Researcher: The target is β-ketoadipate enol-lactone hydrolase from Burkholderiaceae.

Target sequence: MSPKEGAMMTSANVAQVNGVGIEYVEQGDGLPLVFVHGYISDHRVWDYQRHIFSAHNRFIAPSQRYFGTRPWPDSGKGFSPSTHVEDLAALIRKLDVAPAHVVGWSYGAALALALAVRHPDCVRSVFAYEPGVTTFVENPLDARIVTEDRNDMVSAALALKNRGDTASAICAVFDHANGSTGLFDALPNTLRSIFLDNARTVPLMFGEAEPLSISRADLARINVPVVMARGKLSRPLYRIATDTAHGCIPTSRLVVIPNAMHAAPILMPTRFNQVLLDHLAALGIA

Starting minibinder: MRTKEELEILLFAMFFTIEALLEQMGKPVEYKSYRDENDEFHFKAGDRDFSAEEFLDLLKEVLPDFDFDDPDNDFFGFSDDELDRIYDRFQ

Modelled complex:
């Protein structure tokens, strides 16, 4: 059976890794591309990428532990960046696709970088769109700016989460990340449903889990091609994180997408996809 | 041809881009997008409330060369003059 035929027959698959089942979608044949979703979402946020990239590549998109619609393996006690990085590494090895081209958005972009640092044998290249990690931002002015921007996002959602209004907390996070009021509520139901189906993860995001930490020295050790990408109109948190990570990674390029913001993968998918296609073409994959 | 959903996503992206660019030009206008009780999208800017159709008509006037029907075209942008014309329509 060809990989494409197998992928078509089992597009909603489950892999047993690290003692839990991880749902993933797989489609197409060729070089493995692993797409890593961010907070409060699952593999479905990559649907606009799946159609394009499965035509000439083996598209793989997991719903990470606790995300998506499957029953949790426990009460959420394993929710952490370390868990998610180790699950991604285990999945890549389980599917026998190491080293893979890894594409991440937001939290998923941060995890893609962490994967390249902690499991370099799993990673052939990284495309990181607006990572949600800033532990390598050491310039005092920049550090103050990213901290204030993150705190504004957190405070907008925390009160709503604390009174049990997780749908409004999701709305607040999404709108803040994109710099606009009312954006989440105006999304088509198909897109809103993806985030709302992940409402049960909102309390875990504000839990006690050890935060993801990536140092400048960690980034400097990355020796595979990396694209750090962001919207030109993105909030300071994402602009500074993306640009600083680029400055720390000797094998990276910075791409700034005109008239784009944090949600470009779903709001401007053709523009986003072109930048990713350019990354793959630069690697000689065409 | 774009589906209704694809067109709505394009209009969302354009509206929020316009909001960000006008802010950078020092021309802030209170912006809100929402869905009414019939699940129809609206773009509210200041005292103006545009249906999706009305907002599309405005954008077609300002960007006559942009192909709103091509689902593979989200490569829009706005000049300062185009932004000024849009801003005036929000007043």
């Amino acid at each position: 059976m060809s990989p494409k035929e197998g992928a078509m027959m089992t597009s909603a698959n489950v892999a047993q890794v690290n003692g839990v089942g991880i749902e993933y979608v797989e489609q197409g044949d060729g070089l493995p591309l692993v797409f890593v979703h961010g907070y409060i979402s699952d593999h479905r946020v990559w649907d606009y990428q799946r159609h394009i990239f499965s035509a000439h590549n083996r598209f793989i998109a997991p719903s990470q532990r606790y995300f998506g619609t499957r029953p949790w393996p426990d009460s959420g006690k394993g929710f952490s960046p370390s868990t998610h990085v180790e699950d991604l590494a285990a999945l890549i090895r389980k599917l026998d696709v190491a080293p893979a081209h890894v594409v991440g958005w937001s939290y998923g972009a941060a995890l893609a970088l962490a994967l390249a640092v902690r499991h370099p044998d799993c990673v052939r290249s990284v495309f990181a769109y607006e990572p949600g990690v800033t532990t390598f931002v050491e310039n005092p002015l920049d550090a103050r700016i990213v901290t204030e921007d993150r705190n504004d996002m957190v405070s907008a959602a925390l009160a709503l989460k604390n009174r049990g209004d997780t749908a409004s907390a999701i709305c607040a996070v999404f709108d803040h990340a994109n710099g606009s009021t009312g954006l989440f509520d105006a999304l088509p139901n198909t897109l809103r449903s993806i985030f709302l189906d992940n409402a049960r993860t909102v309390p875990l995001m504000f839990g006690e889990a050890e935060p993801l930490s990536i140092s400048r020295a960690d980034l400097a050790r990355i020796n595979v091609p990396v694209v750090m990408a962001r919207g030109k109109l993105s909030r300071p948190l994402y602009r500074i994180a993306t640009d600083t990570a680029h400055g720390c990674i000797p094998t990276s390029r910075l791409v700034v997408i005109p008239n784009a913001m944090h949600a470009a993968p779903i709001l401007m998918p053709t523009r986003f996809n072109q930048v990713l296609l350019d990354h793959l073409a630069a690697l000689g994959i065409a | 041809m774009r589906t209704k959903e694809e067109l709505e996503i394009l209009l969302f992206a354009m509206f929020f881009t316009i909001e960000a660019l006008l802010e950078q030009m020092g021309k802030p206008v209170e912006y809100k997008s929402y869905r009414d009780e019939n699940d129809e999208f609206h773009f509210k800017a200041g005292d103006r409330d545009f249906s999706a159709e009305e907002f599309l008509d405005l954008l077609k006037e300002v960007l006559p060369d942009f192909d709103f029907d091509d689902p593979d075209n989200d490569f829009f942008g706005f000049s300062d003059d185009e932004l000024d014309r849009i801003y005036d329509r929000f007043q």

Modeller: All structures and binding outcomes here are computed, not measured.

Researcher: Is the binder mutation F41L a gain, a loss or neutral for binding?

Modeller: A predicted gain. F41, on the binder's second strand, rests against target A186, whereas leucine only grazes it. A smaller side chain may let its neighbours settle better, but the contacts alone don't explain the improvement. This mutant becomes the running best.

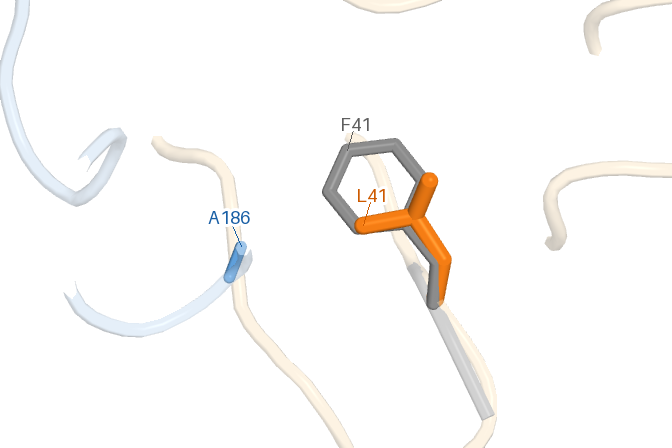
F41L beside target A186, with the old side chain gray, the new one orange and target residues blue. Throughout, dashed lines are the polar contacts of just the one model drawn; the text goes by what most predictions agree on, which may be fewer bonds.

Researcher: Could K32Y cost the binder some of its grip?

Modeller: No, the predicted grip stays about the same. K32, on the first strand, brushes the target loop at T181 and G182. Tyrosine lies more fully against both, but covering them apparently adds little. The running best keeps K32.

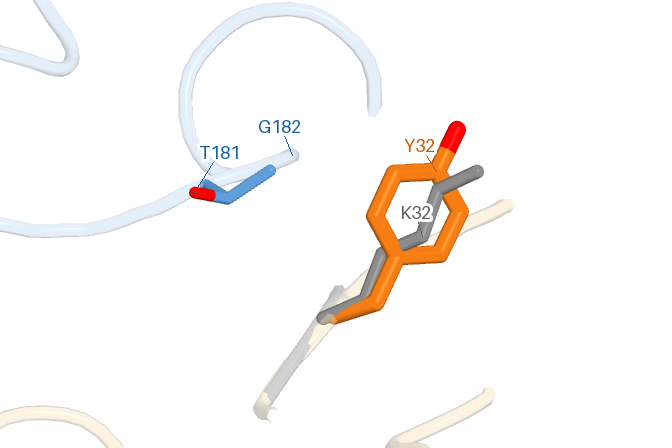
K32Y with target T181 and G182.

Researcher: Is complex formation favoured or disfavoured by T17K?

Modeller: Strongly disfavoured, in the prediction. T17, on the binder's first helix, meets target L233 and N259 and hydrogen-bonds to the N259 backbone. The lysine mutant cannot be placed reliably on the target, perhaps because a long, charged side chain doesn't fit there. T17 stays.

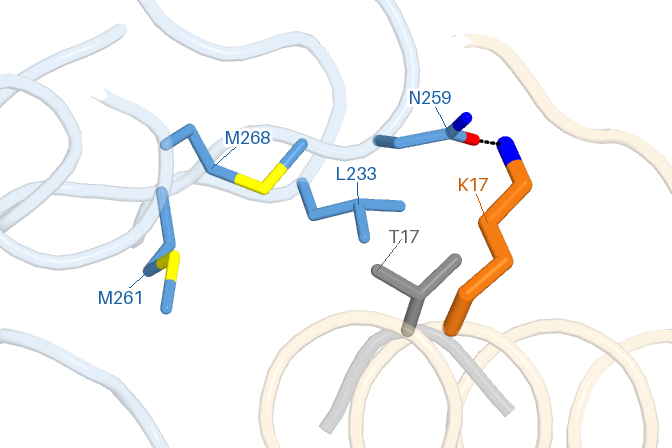
T17K with target L233, N259, M261 and M268.

Researcher: How would you label F16S: gain, loss or neutral?

Modeller: A gain in modelled binding. F16, on the first helix, lies against target S180, L183, M261 and L267. Serine trades that packing for a hydrogen bond to S180, while binder E5 gains contact with target T190 and binder A13 loses target M268. A small polar group may suit this loop better than an aromatic ring. F16S joins F41L in the running best.

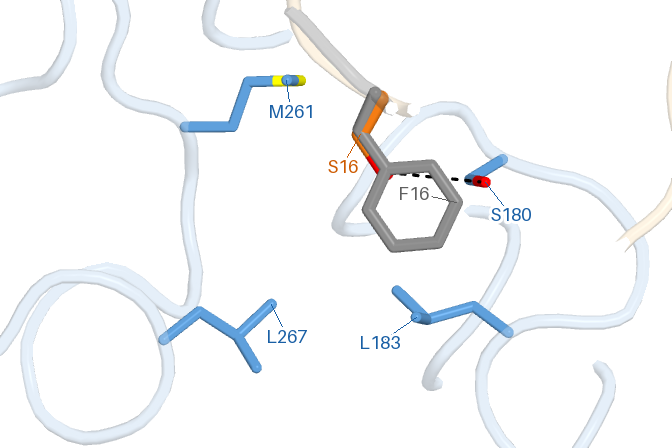
F16S with target S180, L183, M261 and L267.

Researcher: Could A13F loosen the binder's hold?

Modeller: Yes, the predicted hold loosens greatly. A13, on the first helix, sets its methyl group against target L267. With phenylalanine, no dependable bound arrangement emerges. The likely reason is that the helix sits too close to the target to admit a ring. A13 is retained.

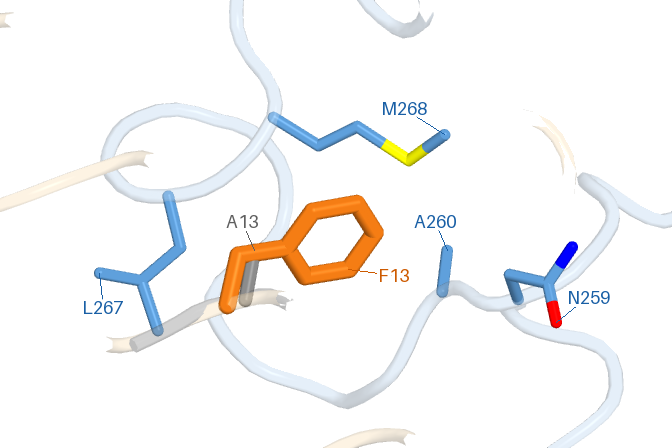
A13F with target N259, A260, L267 and M268.

Researcher: Does R35V favour or disfavour the complex?

Modeller: It is predicted to disfavour it heavily. R35, on the first strand, leans on target A186 and hydrogen-bonds to its backbone. Valine's short side chain cannot make that bond, which may be the cause, though the mutant's placement is too uncertain to describe its contacts. R35 stays.

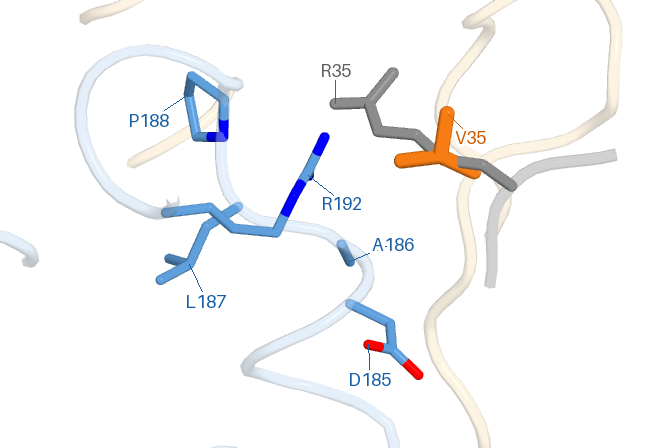
R35V with target D185, A186, L187, P188 and R192.

Researcher: Gain, loss or neutral for E8V?

Modeller: Neutral for computed binding. E8, on the first helix, only just reaches target P188, and valine sits against it more fully. A nonpolar group suits a proline ring, but this contact seems to matter little. The mutation is not carried forward.

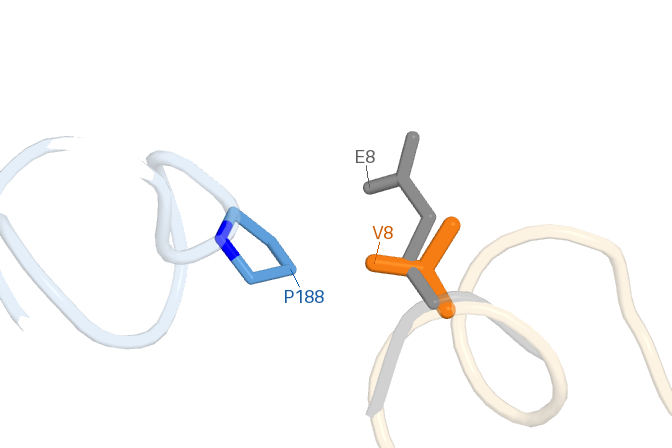
E8V with target P188.

Researcher: Could R35M cost some grip?

Modeller: Yes, the modelled grip loosens sharply. Methionine preserves the strand's contact with target A186 but loses the backbone hydrogen bond. Elsewhere, binder I9 gains contact with target P188, and binder E5 loses its packing against target T190. Together with valine, this suggests that arginine's polar tip matters and nonpolar contact cannot replace it. The running best keeps R35.

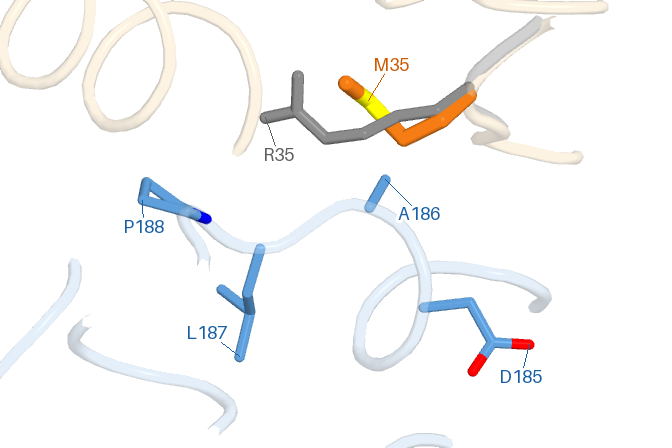
R35M with target D185, A186, L187 and P188.

Researcher: Is complex formation favoured or disfavoured by F12L?

Modeller: Favoured, as predicted by the model. F12, on the first helix, touches target L183, A186, L187 and P188. Leucine keeps all but P188, which binder I9 now contacts, and binder L41 settles against target A186. The smaller hydrophobic side chain may allow a closer fit around it. The running best now carries F12L/F16S/F41L.

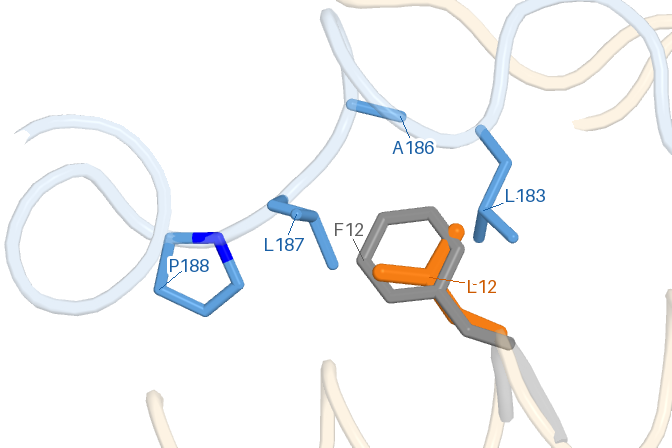
F12L with target L183, A186, L187 and P188.

Researcher: Does L12I count as a gain, a loss or neutral?

Modeller: Neutral for predicted binding. Isoleucine keeps target A186 but gives up L183 and L187, while binder R35 gains a hydrogen bond to the target's L187 backbone. These changes may offset each other. L12 stays.

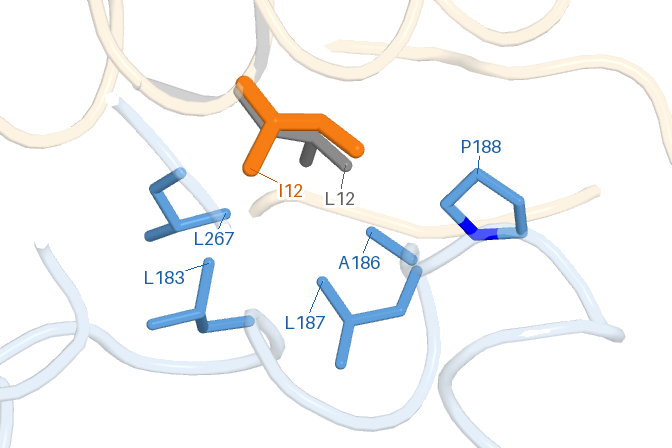
L12I with target L183, A186, L187, P188 and L267.

Researcher: Might T17A weaken the grip?

Modeller: No, the expected grip is much as before. Alanine loses the hydrogen bond to target N259 and only skims L233, N259 and M261. Binder D74 and F76 also lose contacts with target R271, while binder E19, R35 and F76 gain contacts with target S180, L187 and N259, respectively. The threonine hydroxyl thus looks dispensable, but the running best keeps T17.

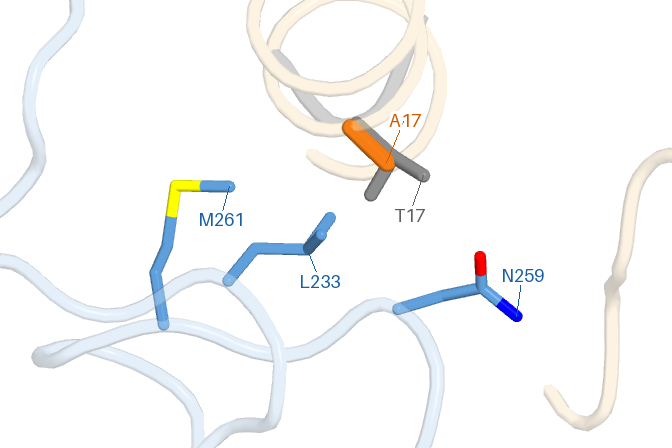
T17A with target L233, N259 and M261.

Researcher: Does T17V favour or disfavour complex formation?

Modeller: Neither; predicted formation is essentially unaffected. Valine resembles threonine in shape and fits against target L233, N259 and M261 without the hydrogen bond. Target M268 gains contact with binder A13 and loses it with binder F76, and binder L41 eases off target A186. Compactness seems more important here than polarity. T17 remains.

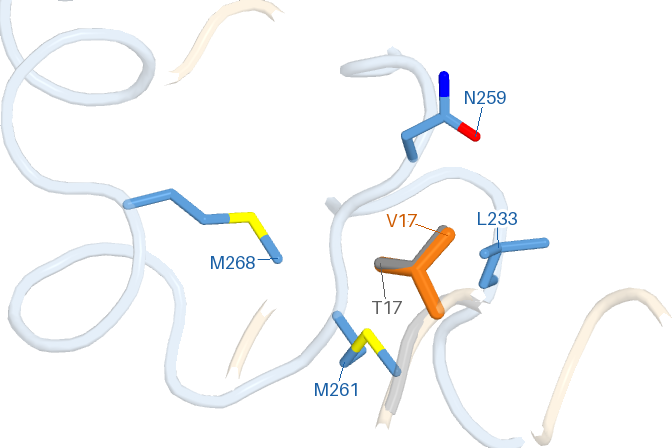
T17V with target L233, N259, M261 and M268.

Researcher: Is S33I a gain, a loss or neutral?

Modeller: Neutral in the binding prediction. S33, on the first strand, hydrogen-bonds to target T181 backbone to backbone. Isoleucine keeps that bond and adds contact with target G182, L183 and A186. Binder E19 gains packing against target S180, while binder K32 loses it against T181. The backbone pairing may count for more than the side chain. S33 stays.

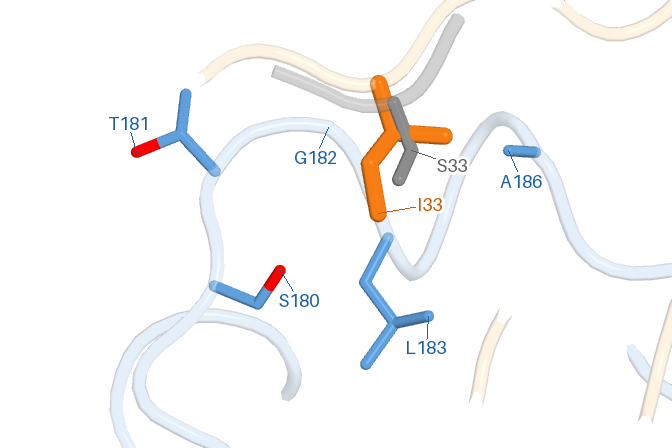
S33I with target S180, T181, G182, L183 and A186.

Researcher: Could A13G cost the binder some of its hold?

Modeller: No, the computed hold is about unchanged. Without the methyl group against target L267, glycine makes only faint contact with L267 and M268. Binder E19 and R35 gain hydrogen bonds to target T181 and the L187 backbone, respectively, while binder T17 draws away from target L233 and binder K32 from T181. This position seems to tolerate losing bulk far better than gaining a ring. A13 is kept.

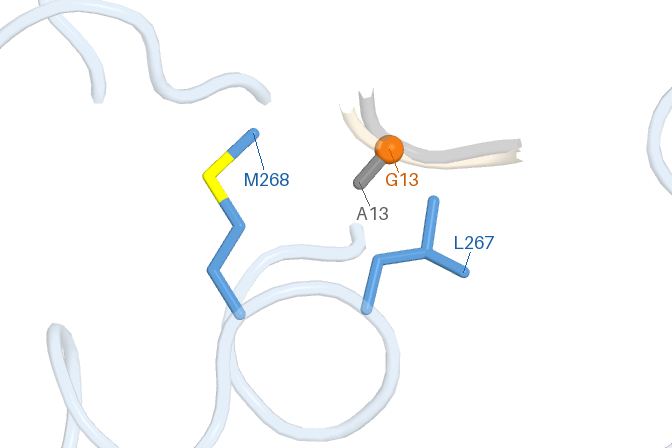
A13G with target L267 and M268.

Researcher: Which design ranks best overall?

Modeller: The F12L/F16S/F41L mutant, which is predicted to bind far better than the start and has a confidently modelled interface.

Its sequence: MRTKEELEILLLAMFSTIEALLEQMGKPVEYKSYRDENDELHFKAGDRDFSAEEFLDLLKEVLPDFDFDDPDNDFFGFSDDELDRIYDRFQ

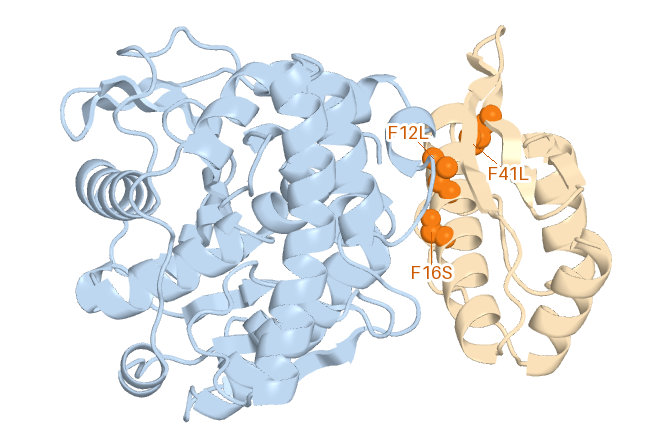
The final complex, with the target pale blue, the binder pale orange and the F12L/F16S/F41L side chains as orange spheres.

Researcher: What does this target want from a binder?

Modeller: The predictions favour a first helix with modest side chains facing the target. That means aliphatic residues at binder positions 9 and 12 against target L183, A186, L187, P188, L191 and L267, alanine or glycine at 13, serine at 16 to bond with target S180, and a compact residue at 17 beside target L233 and N259. Binder E5 adds a hydrogen bond to target T190.

On the strands, they favour R35 reaching the target's A186 backbone, leucine over phenylalanine at 41, and backbone pairing between position 33 and target T181. The binder loop of D74, F75 and F76 engages target N259, M268, T270 and R271 through packing and hydrogen bonds, although no mutant tests its side chains.

The predictions argue against phenylalanine at 13, lysine at 17 and nonpolar replacements for R35. Extra packing at binder positions 8, 32 or 33 brings no clear predicted benefit.